Interviewer: Which surface of the target does the binder cover?

Designer: The target is 2-amino-4-hydroxy-6-hydroxymethyldihydropteridine diphosphokinase from Acidithiobacillus sulfuriphilus. The binder, an antibody Fv, lies across two helical stretches and the nearby loops, where small nonpolar side chains mix with charged and aromatic ones. All the structures and binding effects here are computed, not measured.

Interviewer: The target sequence is: MWGCRLSAVPARPERALVALGLGSNHAPERHLLHALAALAHDFAPLRLAAPVVGPDTLHGGADYANWVCSFVTDWPEERLRSRLQALEQACHRQKGAAVTLDVDLLYFAGADGVRCHRQCLEPYWLAGLAQLLPEERPEPKGANFAERWRAMQALGKVDLRPWWAWACNGLSPLA

The starting binder is: VH: EVQLQQSGPVLVKPGASVKISCKASGYTFTDYAMHWVRQSNGKSLEWIGRINPGDGSTSYKHNFKDKASLTVDKSSSTAYMELHSLTSEDSAVYYCARGSPEYWGQGTTLTVSS VL: QAVVTQESALTTSPGETVTLTCRSSTGAGDDLVEVNWVQEKPDHLFTGLIAGNSYREPGVPARFSGSLIGDKAALTITGAQTEDEAIYFCALPHLFTTVFGGGTKLTVL

The two are predicted to dock like this:
């Protein structure tokens, strides 16, 4: 029964609930804000979590800033991924090996079900997912994002700080 | 299918104001920003501004900030652009557009004639 | 204050491959962002062709393709047809705004 279309009226494009993870360890105040402005060019509303900063435990580089946003769209997943690749390409044209912008499709809930990124449960994504999509479930029969975030905090494994350069205003810089 | 249906052509005198409508159908109006663009007789395209239909917030190109006012009516899925203090230099075709822009209205011809 | 440059006009023949280019000149020095391509046919009929540099919009013929070549965006028509005679604009989202190129008139003889 799940996923069946119920209407014979002229079809609207199927709507999907989306969450993106934006990451940067090189001039994140420039690159993350640019990416969010670009997304707000098309999508309204664009919901933003409080951004976080943490260590680059994989390569020992500069700290990463990570920002989760969410929106609803009728874009196919393929089109959305093409847009995300273009955003990264625009930022990766800069010199150096540092990561100016990574954009991950963390969560895509459409008519055909839910898809989650392998890393959506990492602390630097889960904090924002729990804030924006507290009742959404990465797995149909598993805990929702809010429950998973509380469990992770209870274990004391979180090495993240607020990245509060302008996040304390609560207002989107994209308006 | 996505459609943006604009109001018909307008002929006005200098100094007048005009309100152009853009009715959206085939998608959820509040999911996307609406943009306004004009095309002058030189065939050039000029971005005027955009509006967030969910909260009504707007952004304008600096030279249109006092010329244009963007609004929406969510209940009718209609965006509006009001143009103020018209001169002959404002004669152009005006478009609403969604997205990057992938969908365009059919255009509204504005003629400002003394 | 970005300046977006396109060829003003190009002429091709049916069956030939033609490439239109779009270049942004800004003070930032890192000029390529997302580039979208829009077609204007007679009677002010605007249609989106390419989004995000290379994504072909639904219903757009496969002979249209978008790419980045060096510091330019390119729209390539492989096997041009007479109905492809139109004006082609590149559109660059820039923060909350859009900057349009001047448009390329494509003539297919």
């Amino acid at each position: 029964m799940w996923g069946c279309r119920l209407s014979a009226v002229p079809a609207r494009p199927e709507r999907a609930l989306v969450a993106l993870g934006l990451g940067s360890n090189h001039a994140p105040e420039r690159h993350l804000l640019h990416a969010l402005a670009a997304l707000a060019h098309d999508f309204a509303p664009l919901r933003l979590a409080a951004p976080v900063v943490g260590p680059d435990t994989l390569h020992g580089g500069a700290d990463y800033a990570n920002w989760v946003c969410s929106f609803v769209t009728d874009w196919p997943e393929e089109r959305l991924r093409s847009r995300l690749q273009a955003l990264e390409q625009a930022c990766h044209r800069q010199k150096g090996a540092a990561v100016t912008l990574d954009v991950d499709l963390l969560y895509f809930a459409g008519a055909d079900g839910v898809r989650c990124h392998r890393q959506c449960l990492e602390p630097y994504w889960l904090a924002g997912l729990a804030q924006l999509l507290p009742e959404e479930r990465p797995e149909p029969k598993g805990a929702n994002f809010a429950e998973r975030w509380r469990a992770m905090q209870a274990l004391g494994k979180v090495d993240l700080r607020p990245w509060w350069a302008w996040a304390c205003n609560g207002l989107s810089p994209l308006a | 299918e996505v459609q943006l249906q604009q109001s018909g052509p307008v002929l006005v005198k200098p100094g007048a104001s005009v309100k152009i409508s853009c009715k959206a159908s085939g998608y959820t109006f509040t999911d996307y920003a609406m943009h306004w663009v004009r095309q002058s007789n030189g065939k050039s395209l000029e971005w005027i501004g955009r509006i967030n239909p969910g909260d009504g917030s707007t952004s304008y190109k600096h030279n249109f900030k006092d010329k244009a006012s963007l609004t929406v009516d969510k209940s009718s899925s209609t965006a509006y652009m009001e143009l103020h203090s018209l001169t002959s230099e404002d004669s152009a075709v005006y478009y609403c557009a969604r997205g990057s822009p992938e969908y365009w209205g059919q255009g509204t011809t504005l003629t400002v004639s003394s | 204050q970005a300046v977006v440059t396109q060829e003003s006009a190009l002429t091709t023949s049916p069956g030939e491959t033609v490439t239109l280019t779009c270049r942004s000149s800004t003070g930032a020095g890192d000029d390529l962002v997302e580039v979208n391509w829009v077609q204007e046919k007679p009677d002010h009929l605007f249609t989106g062709l390419i989004a995000g540099n290379s994504y072909r919009e639904p219903g757009v013929p496969a002979r249209f393709s978008g790419s980045l070549i060096g510091d330019k965006a390119a729209l390539t028509i492989t096997g041009a047809q007479t109905e492809d005679e139109a004006i082609y604009f590149c559109a660059l989202p820039h923060l909350f705004t859009t900057v349009f190129g001047g448009g390329t008139k494509l003539t297919v003889l």

How do we tell their residues apart?

Designer: H: and L: mark the binder's heavy and light chains, and target residues have no prefix. Numbering runs sequentially along each chain, without an antibody scheme. Each step is compared with the current lead, initially the starting design.

Interviewer: We begin with H:Tyr32Arg, in CDR-H1. What happens?

Designer: Predicted affinity falls sharply. The tyrosine rests against Phe43, Asp74 and Trp75 and hydrogen-bonds to Thr73 and Asp74. With arginine, the complex has no reliable modelled arrangement. A long, positive side chain may fit poorly here, especially as H:Arg98 already pairs with Asp74. The tyrosine stays.

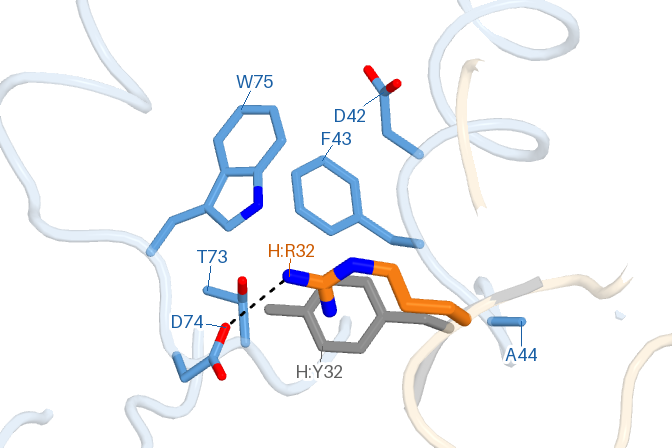
H:Tyr32Arg near Phe43, Thr73, Asp74 and Trp75, with the old side chain gray, the new one orange and target residues blue. In every panel, a dashed line is a polar contact in that particular model; the discussion ignores those that don't recur across predictions.

Interviewer: What about L:Asp30Glu, in CDR-L1?

Designer: It is predicted to strengthen binding, and this becomes the current lead. Glutamate keeps the charge and adds reach, but neither residue makes lasting contact with the target. Elsewhere, H:Ser100 gains a backbone hydrogen bond to Asp42, while H:Glu102 loses its hydrogen bond to Trp75. These shifts offer no clear explanation.

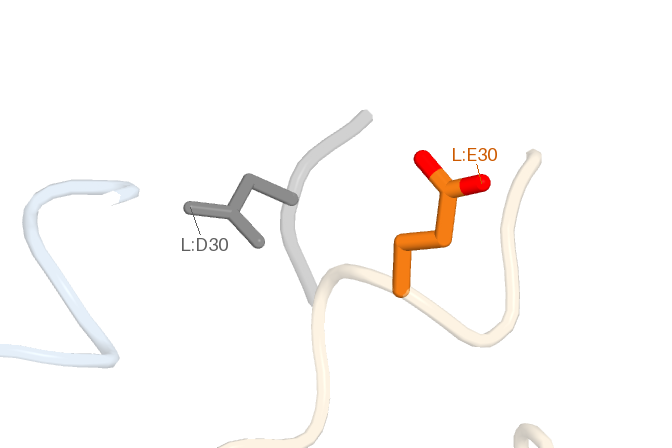
L:Asp30Glu, with the old binder laid onto the new pose and no target residue near enough to draw.

Interviewer: And H:Glu102Ala, in CDR-H3?

Designer: That is predicted to weaken binding greatly. The glutamate forms a salt bridge with Arg79, which alanine cannot do, and the model no longer places the binder with confidence. The negative charge probably matters all the more because H:Arg98 sits close to Arg79 and would repel it. The lead keeps glutamate.

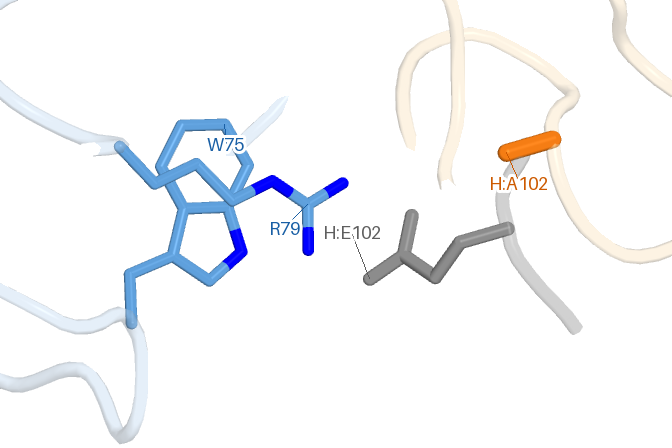
H:Glu102Ala beside the target's Trp75 and Arg79.

Interviewer: In the same loop, how does H:Ser100Asn fare?

Designer: Predicted affinity drops steeply, so the substitution is discarded. Serine hydrogen-bonds to Asp42 through both backbone and side chain, whereas the asparagine version finds no dependable binding position. Asparagine can form hydrogen bonds too, so I suspect its larger amide lacks the room or the right geometry.

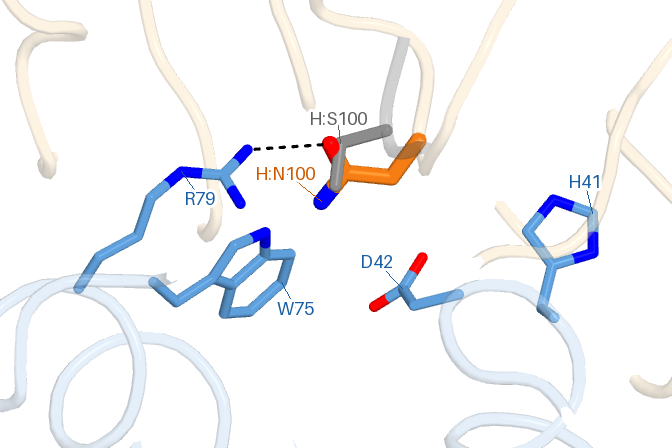
H:Ser100Asn with His41, Asp42, Trp75 and Arg79 of the target.

Interviewer: What does L:Phe96Leu do in CDR-L3?

Designer: Predicted affinity rises, and leucine is carried forward. In the lead, the phenylalanine only grazes Ala37, His41 and Ala175, while leucine settles against Ala40. A smaller, branched side chain may suit this alanine-rich helix face better than a flat ring. The gain comes despite losing the H:Ser100 backbone bond to Asp42 and a contact between L:Val33 and Gln89.

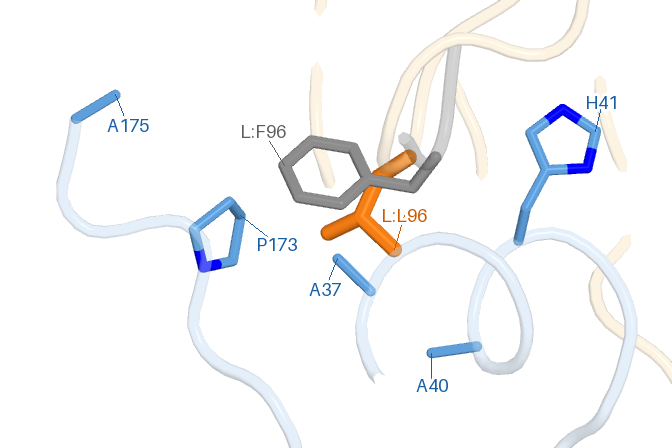
L:Phe96Leu near the target's Ala37, Ala40, His41 and Ala175.

Interviewer: And L:Leu96Ile, at that same position?

Designer: Predicted binding is essentially unchanged. Isoleucine touches Ala37 as well as Ala40, and the H:Ser100 and L:Val33 contacts return, with no net benefit. The spot seems to accept either branched aliphatic shape. Leucine remains in the lead.

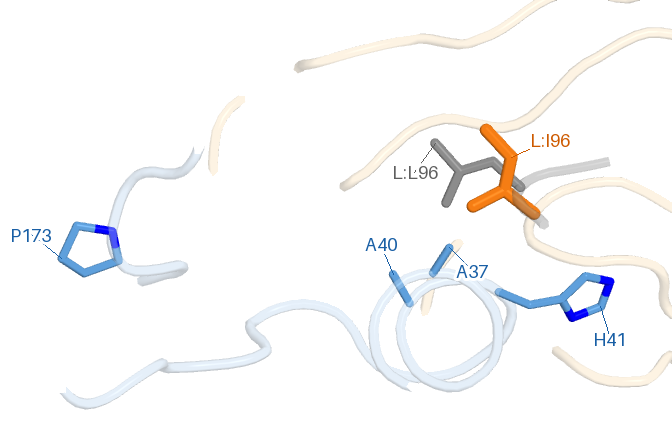
L:Leu96Ile alongside Ala37, Ala40 and His41 of the target.

Interviewer: Moving to CDR-L2, what comes of L:Tyr55His?

Designer: A large fall in predicted affinity. Tyrosine lies against Glu78 and Arg79, near the start of a helix, and histidine retains only the Arg79 contact. Its smaller, more polar ring probably covers the hydrocarbon parts of those long side chains less well. We keep tyrosine.

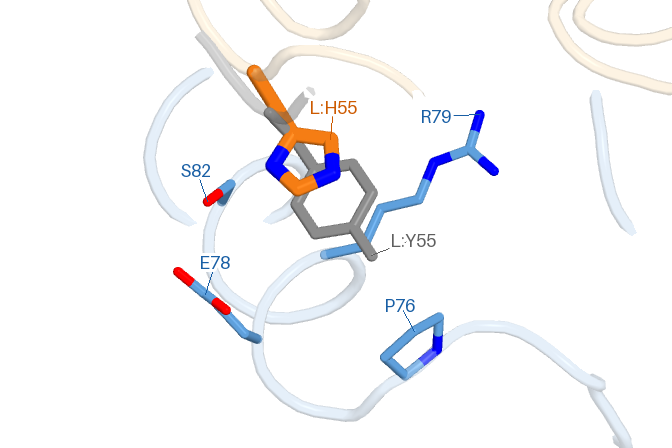
L:Tyr55His near the target's Pro76, Glu78, Arg79 and Ser82.

Interviewer: How about H:Arg98Tyr, in CDR-H3?

Designer: The substitution is predicted to weaken binding severely and is dropped. Arginine forms a salt bridge with Asp74, though it also lies near the like-charged Arg79. Tyrosine removes that repulsion but makes no persistent target contact, and L:Leu32 newly touching His34 and Ala90 does not compensate. The bridge appears to be worth more than the repulsion costs.

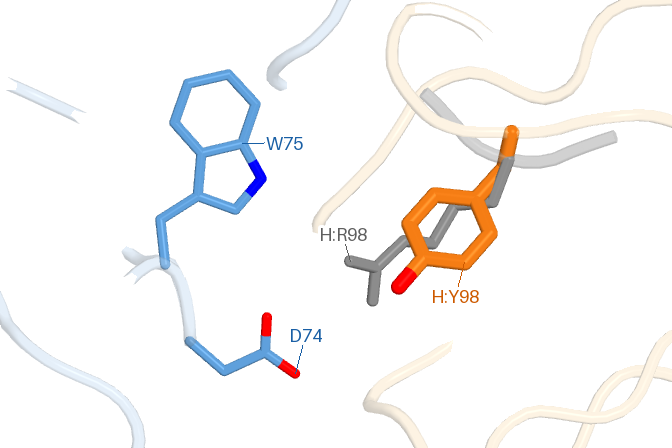
H:Arg98Tyr beside the target's Asp74 and Trp75.

Interviewer: What is the result of H:Glu102Leu?

Designer: Predicted affinity falls a long way, so glutamate stays. It both leans on Arg79 and pairs with its charge. Leucine offers similar bulk without the charge, and the modelled placement of the binder becomes uncertain. Taken with alanine, this suggests that filling the space cannot replace the carboxylate.

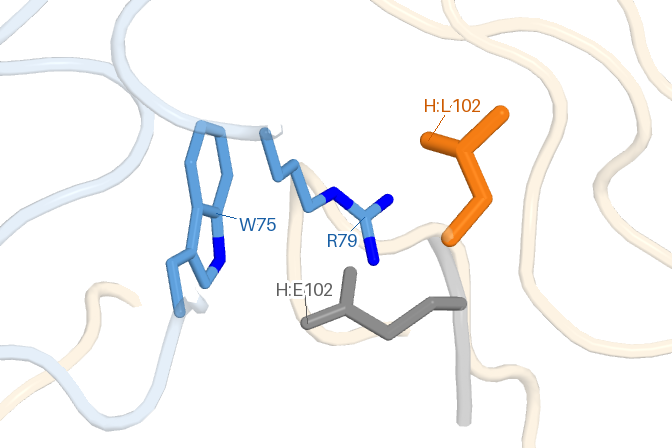
H:Glu102Leu with Trp75 and Arg79 of the target.

Interviewer: And L:Glu57Leu, in CDR-L2?

Designer: This one is predicted to strengthen binding, and it joins the current lead. The glutamate's salt bridge with Arg79 gives way to a glancing leucine contact, and H:Ser100 regains its backbone bond to Asp42. The contacts do not fully account for the gain. Perhaps, with H:Glu102 already pairing with Arg79, another acid does not repay the cost of shedding its water.

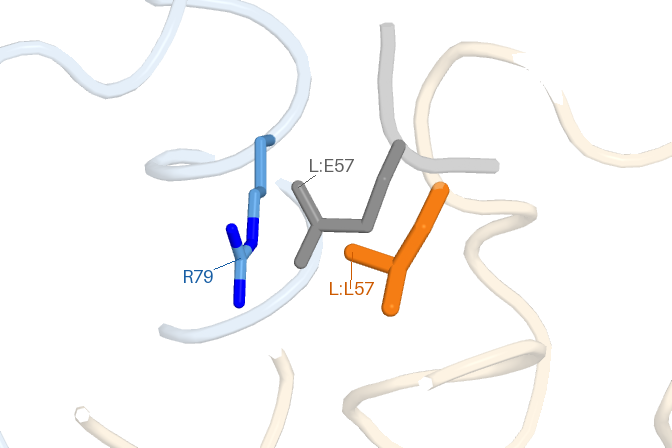
L:Glu57Leu next to the target's Arg79.

Interviewer: What happens with L:Glu34Trp, in CDR-L1?

Designer: Predicted affinity falls. Glutamate sits against Arg83 and forms a salt bridge with it. Tryptophan spreads over Ser82, Arg83 and Ala86, covering more of the helix but leaving the arginine without that charged partner. Charge pairing seems to matter more than coverage here, and the lead keeps glutamate.

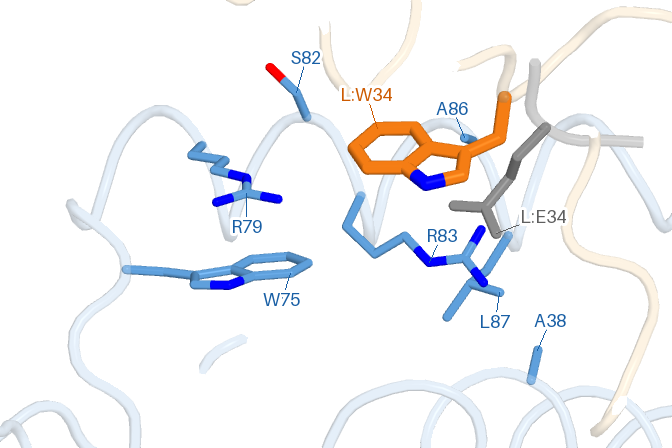
L:Glu34Trp among target residues including Ser82, Arg83, Ala86 and Leu87.

Interviewer: What about L:Tyr55Phe?

Designer: Predicted affinity holds about level. Phenylalanine preserves the packing against Glu78 and Arg79, while hydrogen bonds appear from H:Ser100 to Arg83 and from the L:Gly52 backbone to Ser82. Set beside the histidine result, this suggests the six-membered ring matters and the hydroxyl is dispensable. With nothing gained, tyrosine stays.

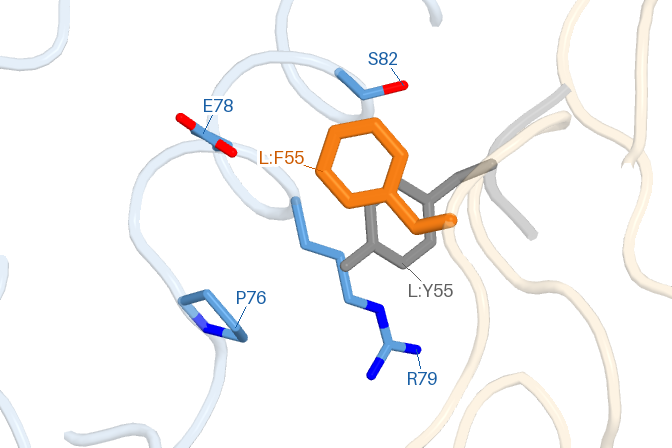
L:Tyr55Phe with Pro76, Glu78, Arg79 and Ser82 of the target.

Interviewer: Back in CDR-H1, how does H:Tyr32Asn do?

Designer: There is little change in predicted binding, and the lead stands. Asparagine gives up the tyrosine's packing and its hydrogen bonds to Ala44, Thr73 and Asp74, only brushing Asp42, Ala44 and Asp74. Next door, H:Ala33 comes to rest on Asp42. The contacts do not explain why so much loss is tolerated, but a ring is apparently optional. Arginine's trouble therefore more likely lies in its charge or length.

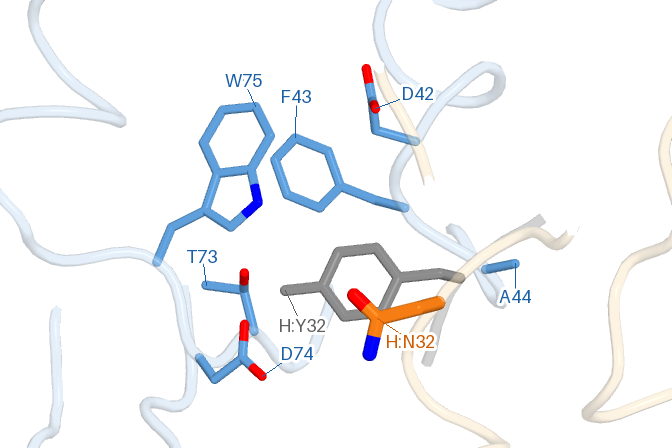
H:Tyr32Asn near the target's Asp42, Phe43, Ala44 and Asp74.

Interviewer: And H:Tyr32Phe?

Designer: Predicted affinity rises, making this the current lead. Phenylalanine nestles against Phe43, Thr73, Asp74 and Trp75 without the tyrosine's hydrogen bonds. Those bonds may barely repay the cost of burying a hydroxyl, which would also fit the asparagine result, while a plain ring keeps the packing without that cost. L:Glu30 also gains a salt bridge with Arg30, so the benefit may not be entirely local.

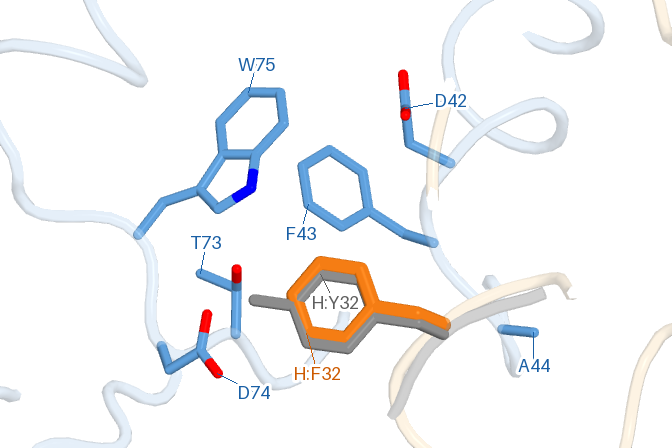
H:Tyr32Phe against the target's Phe43, Thr73, Asp74 and Trp75.

Interviewer: What does L:Pro93Ile do in CDR-L3?

Designer: It leaves predicted affinity about where it is. Both residues press against His41, and a new hydrogen bond from L:Asn53 to Gln89 brings no evident advantage. A modest nonpolar side chain seems sufficient, with or without proline's rigidity. Proline is retained.

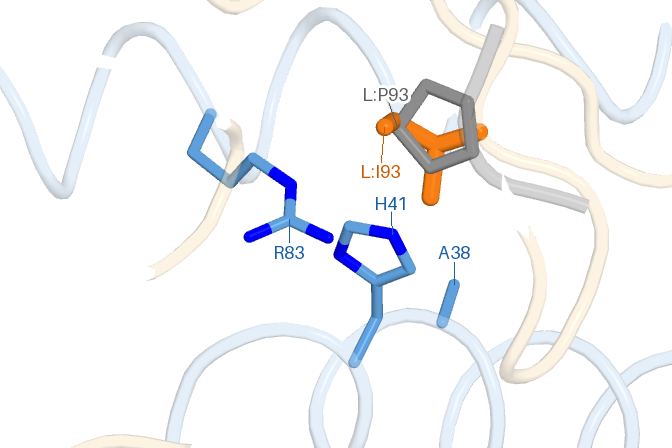
L:Pro93Ile near Ala38, His41 and Arg83 of the target.

Interviewer: How does H:Glu102Asp fare?

Designer: Predicted binding is much the same, so the lead keeps glutamate. The shorter aspartate still forms the salt bridge with Arg79 and also rests against it. Elsewhere, the H:Arg50 hydrogen bond to the Ala40 backbone and the L:Glu30 bridge to Arg30 disappear. Given the alanine and leucine results, charge looks more important than length at this position.

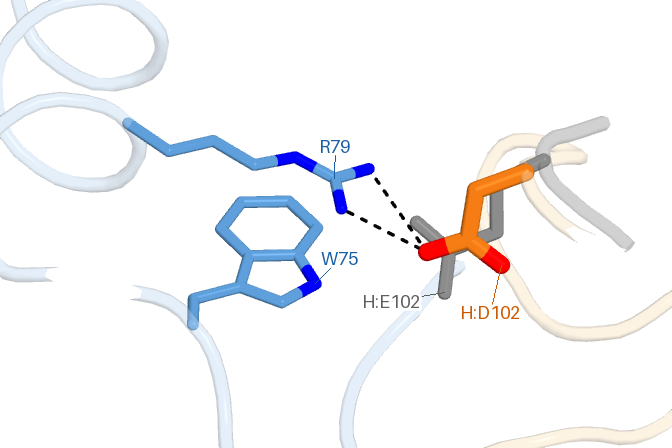
H:Glu102Asp beside the target's Trp75 and Arg79.

Interviewer: And L:Asp31Glu, in CDR-L1?

Designer: Predicted affinity shows no real change. Aspartate has no consistent target contact, and glutamate just skims Ala90. The extra reach finds no charged partner, which probably explains the lack of effect. Aspartate stays.

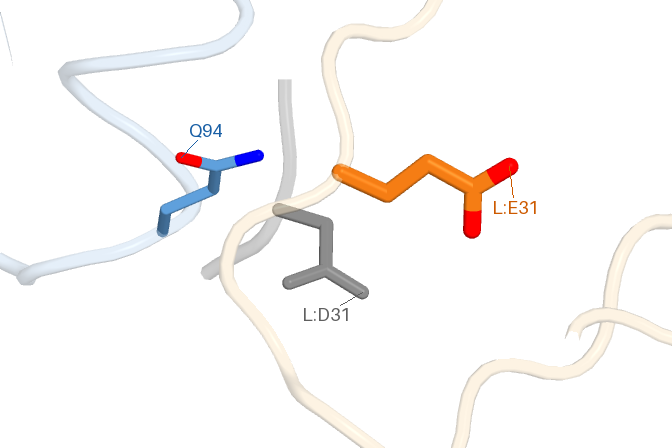
L:Asp31Glu with the target's Gln94.

Interviewer: Which design comes out best overall?

Designer: The one carrying L:Asp30Glu, L:Phe96Leu, L:Glu57Leu and H:Tyr32Phe. Its predicted affinity is far above that of the starting design, and its interface is modelled with confidence.

Its sequence is: VH: EVQLQQSGPVLVKPGASVKISCKASGYTFTDFAMHWVRQSNGKSLEWIGRINPGDGSTSYKHNFKDKASLTVDKSSSTAYMELHSLTSEDSAVYYCARGSPEYWGQGTTLTVSS VL: QAVVTQESALTTSPGETVTLTCRSSTGAGEDLVEVNWVQEKPDHLFTGLIAGNSYRLPGVPARFSGSLIGDKAALTITGAQTEDEAIYFCALPHLLTTVFGGGTKLTVL

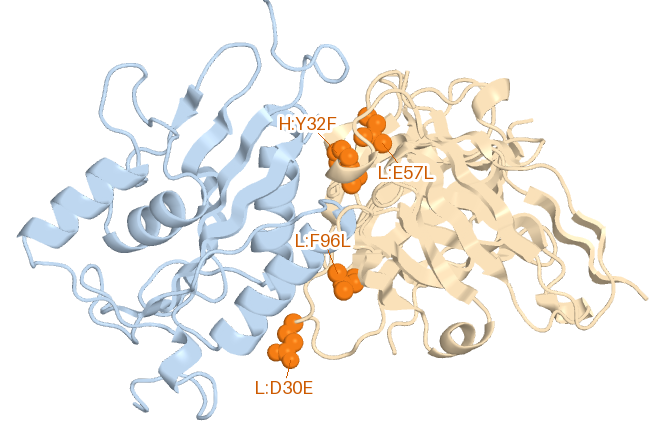
The whole final complex, with the target pale blue, the binder pale orange and the side chains that differ from the start as orange spheres.

Interviewer: So what does this target want from a binder?

Designer: The predictions favor well-placed charges: an acid at H:102 for Arg79, arginine at H:98 for Asp74 and glutamate at L:34 for Arg83. They also favor the small serine at H:100 beside Asp42. Glutamate is preferred to aspartate at L:30, where it can reach Arg30, although its benefit appears before that bridge does.

For packing, they favor phenylalanine at H:32 against Phe43 and Trp75, tyrosine or phenylalanine at L:55 over Glu78 and Arg79, and leucine or isoleucine at L:96 by Ala37 and Ala40. Leucine is preferred to glutamate at L:57, so not every salt bridge is worth keeping. The final model also has H:Thr28 and H:Asp31 holding Arg15, and H:His35, L:Pro93, L:Thr97 and L:Thr98 gathered around His41, though of these only the proline is varied.

The predictions argue against arginine at H:32, asparagine at H:100, histidine at L:55, and trading the charges at H:98, H:102 or L:34 for uncharged side chains, even ones that cover more surface.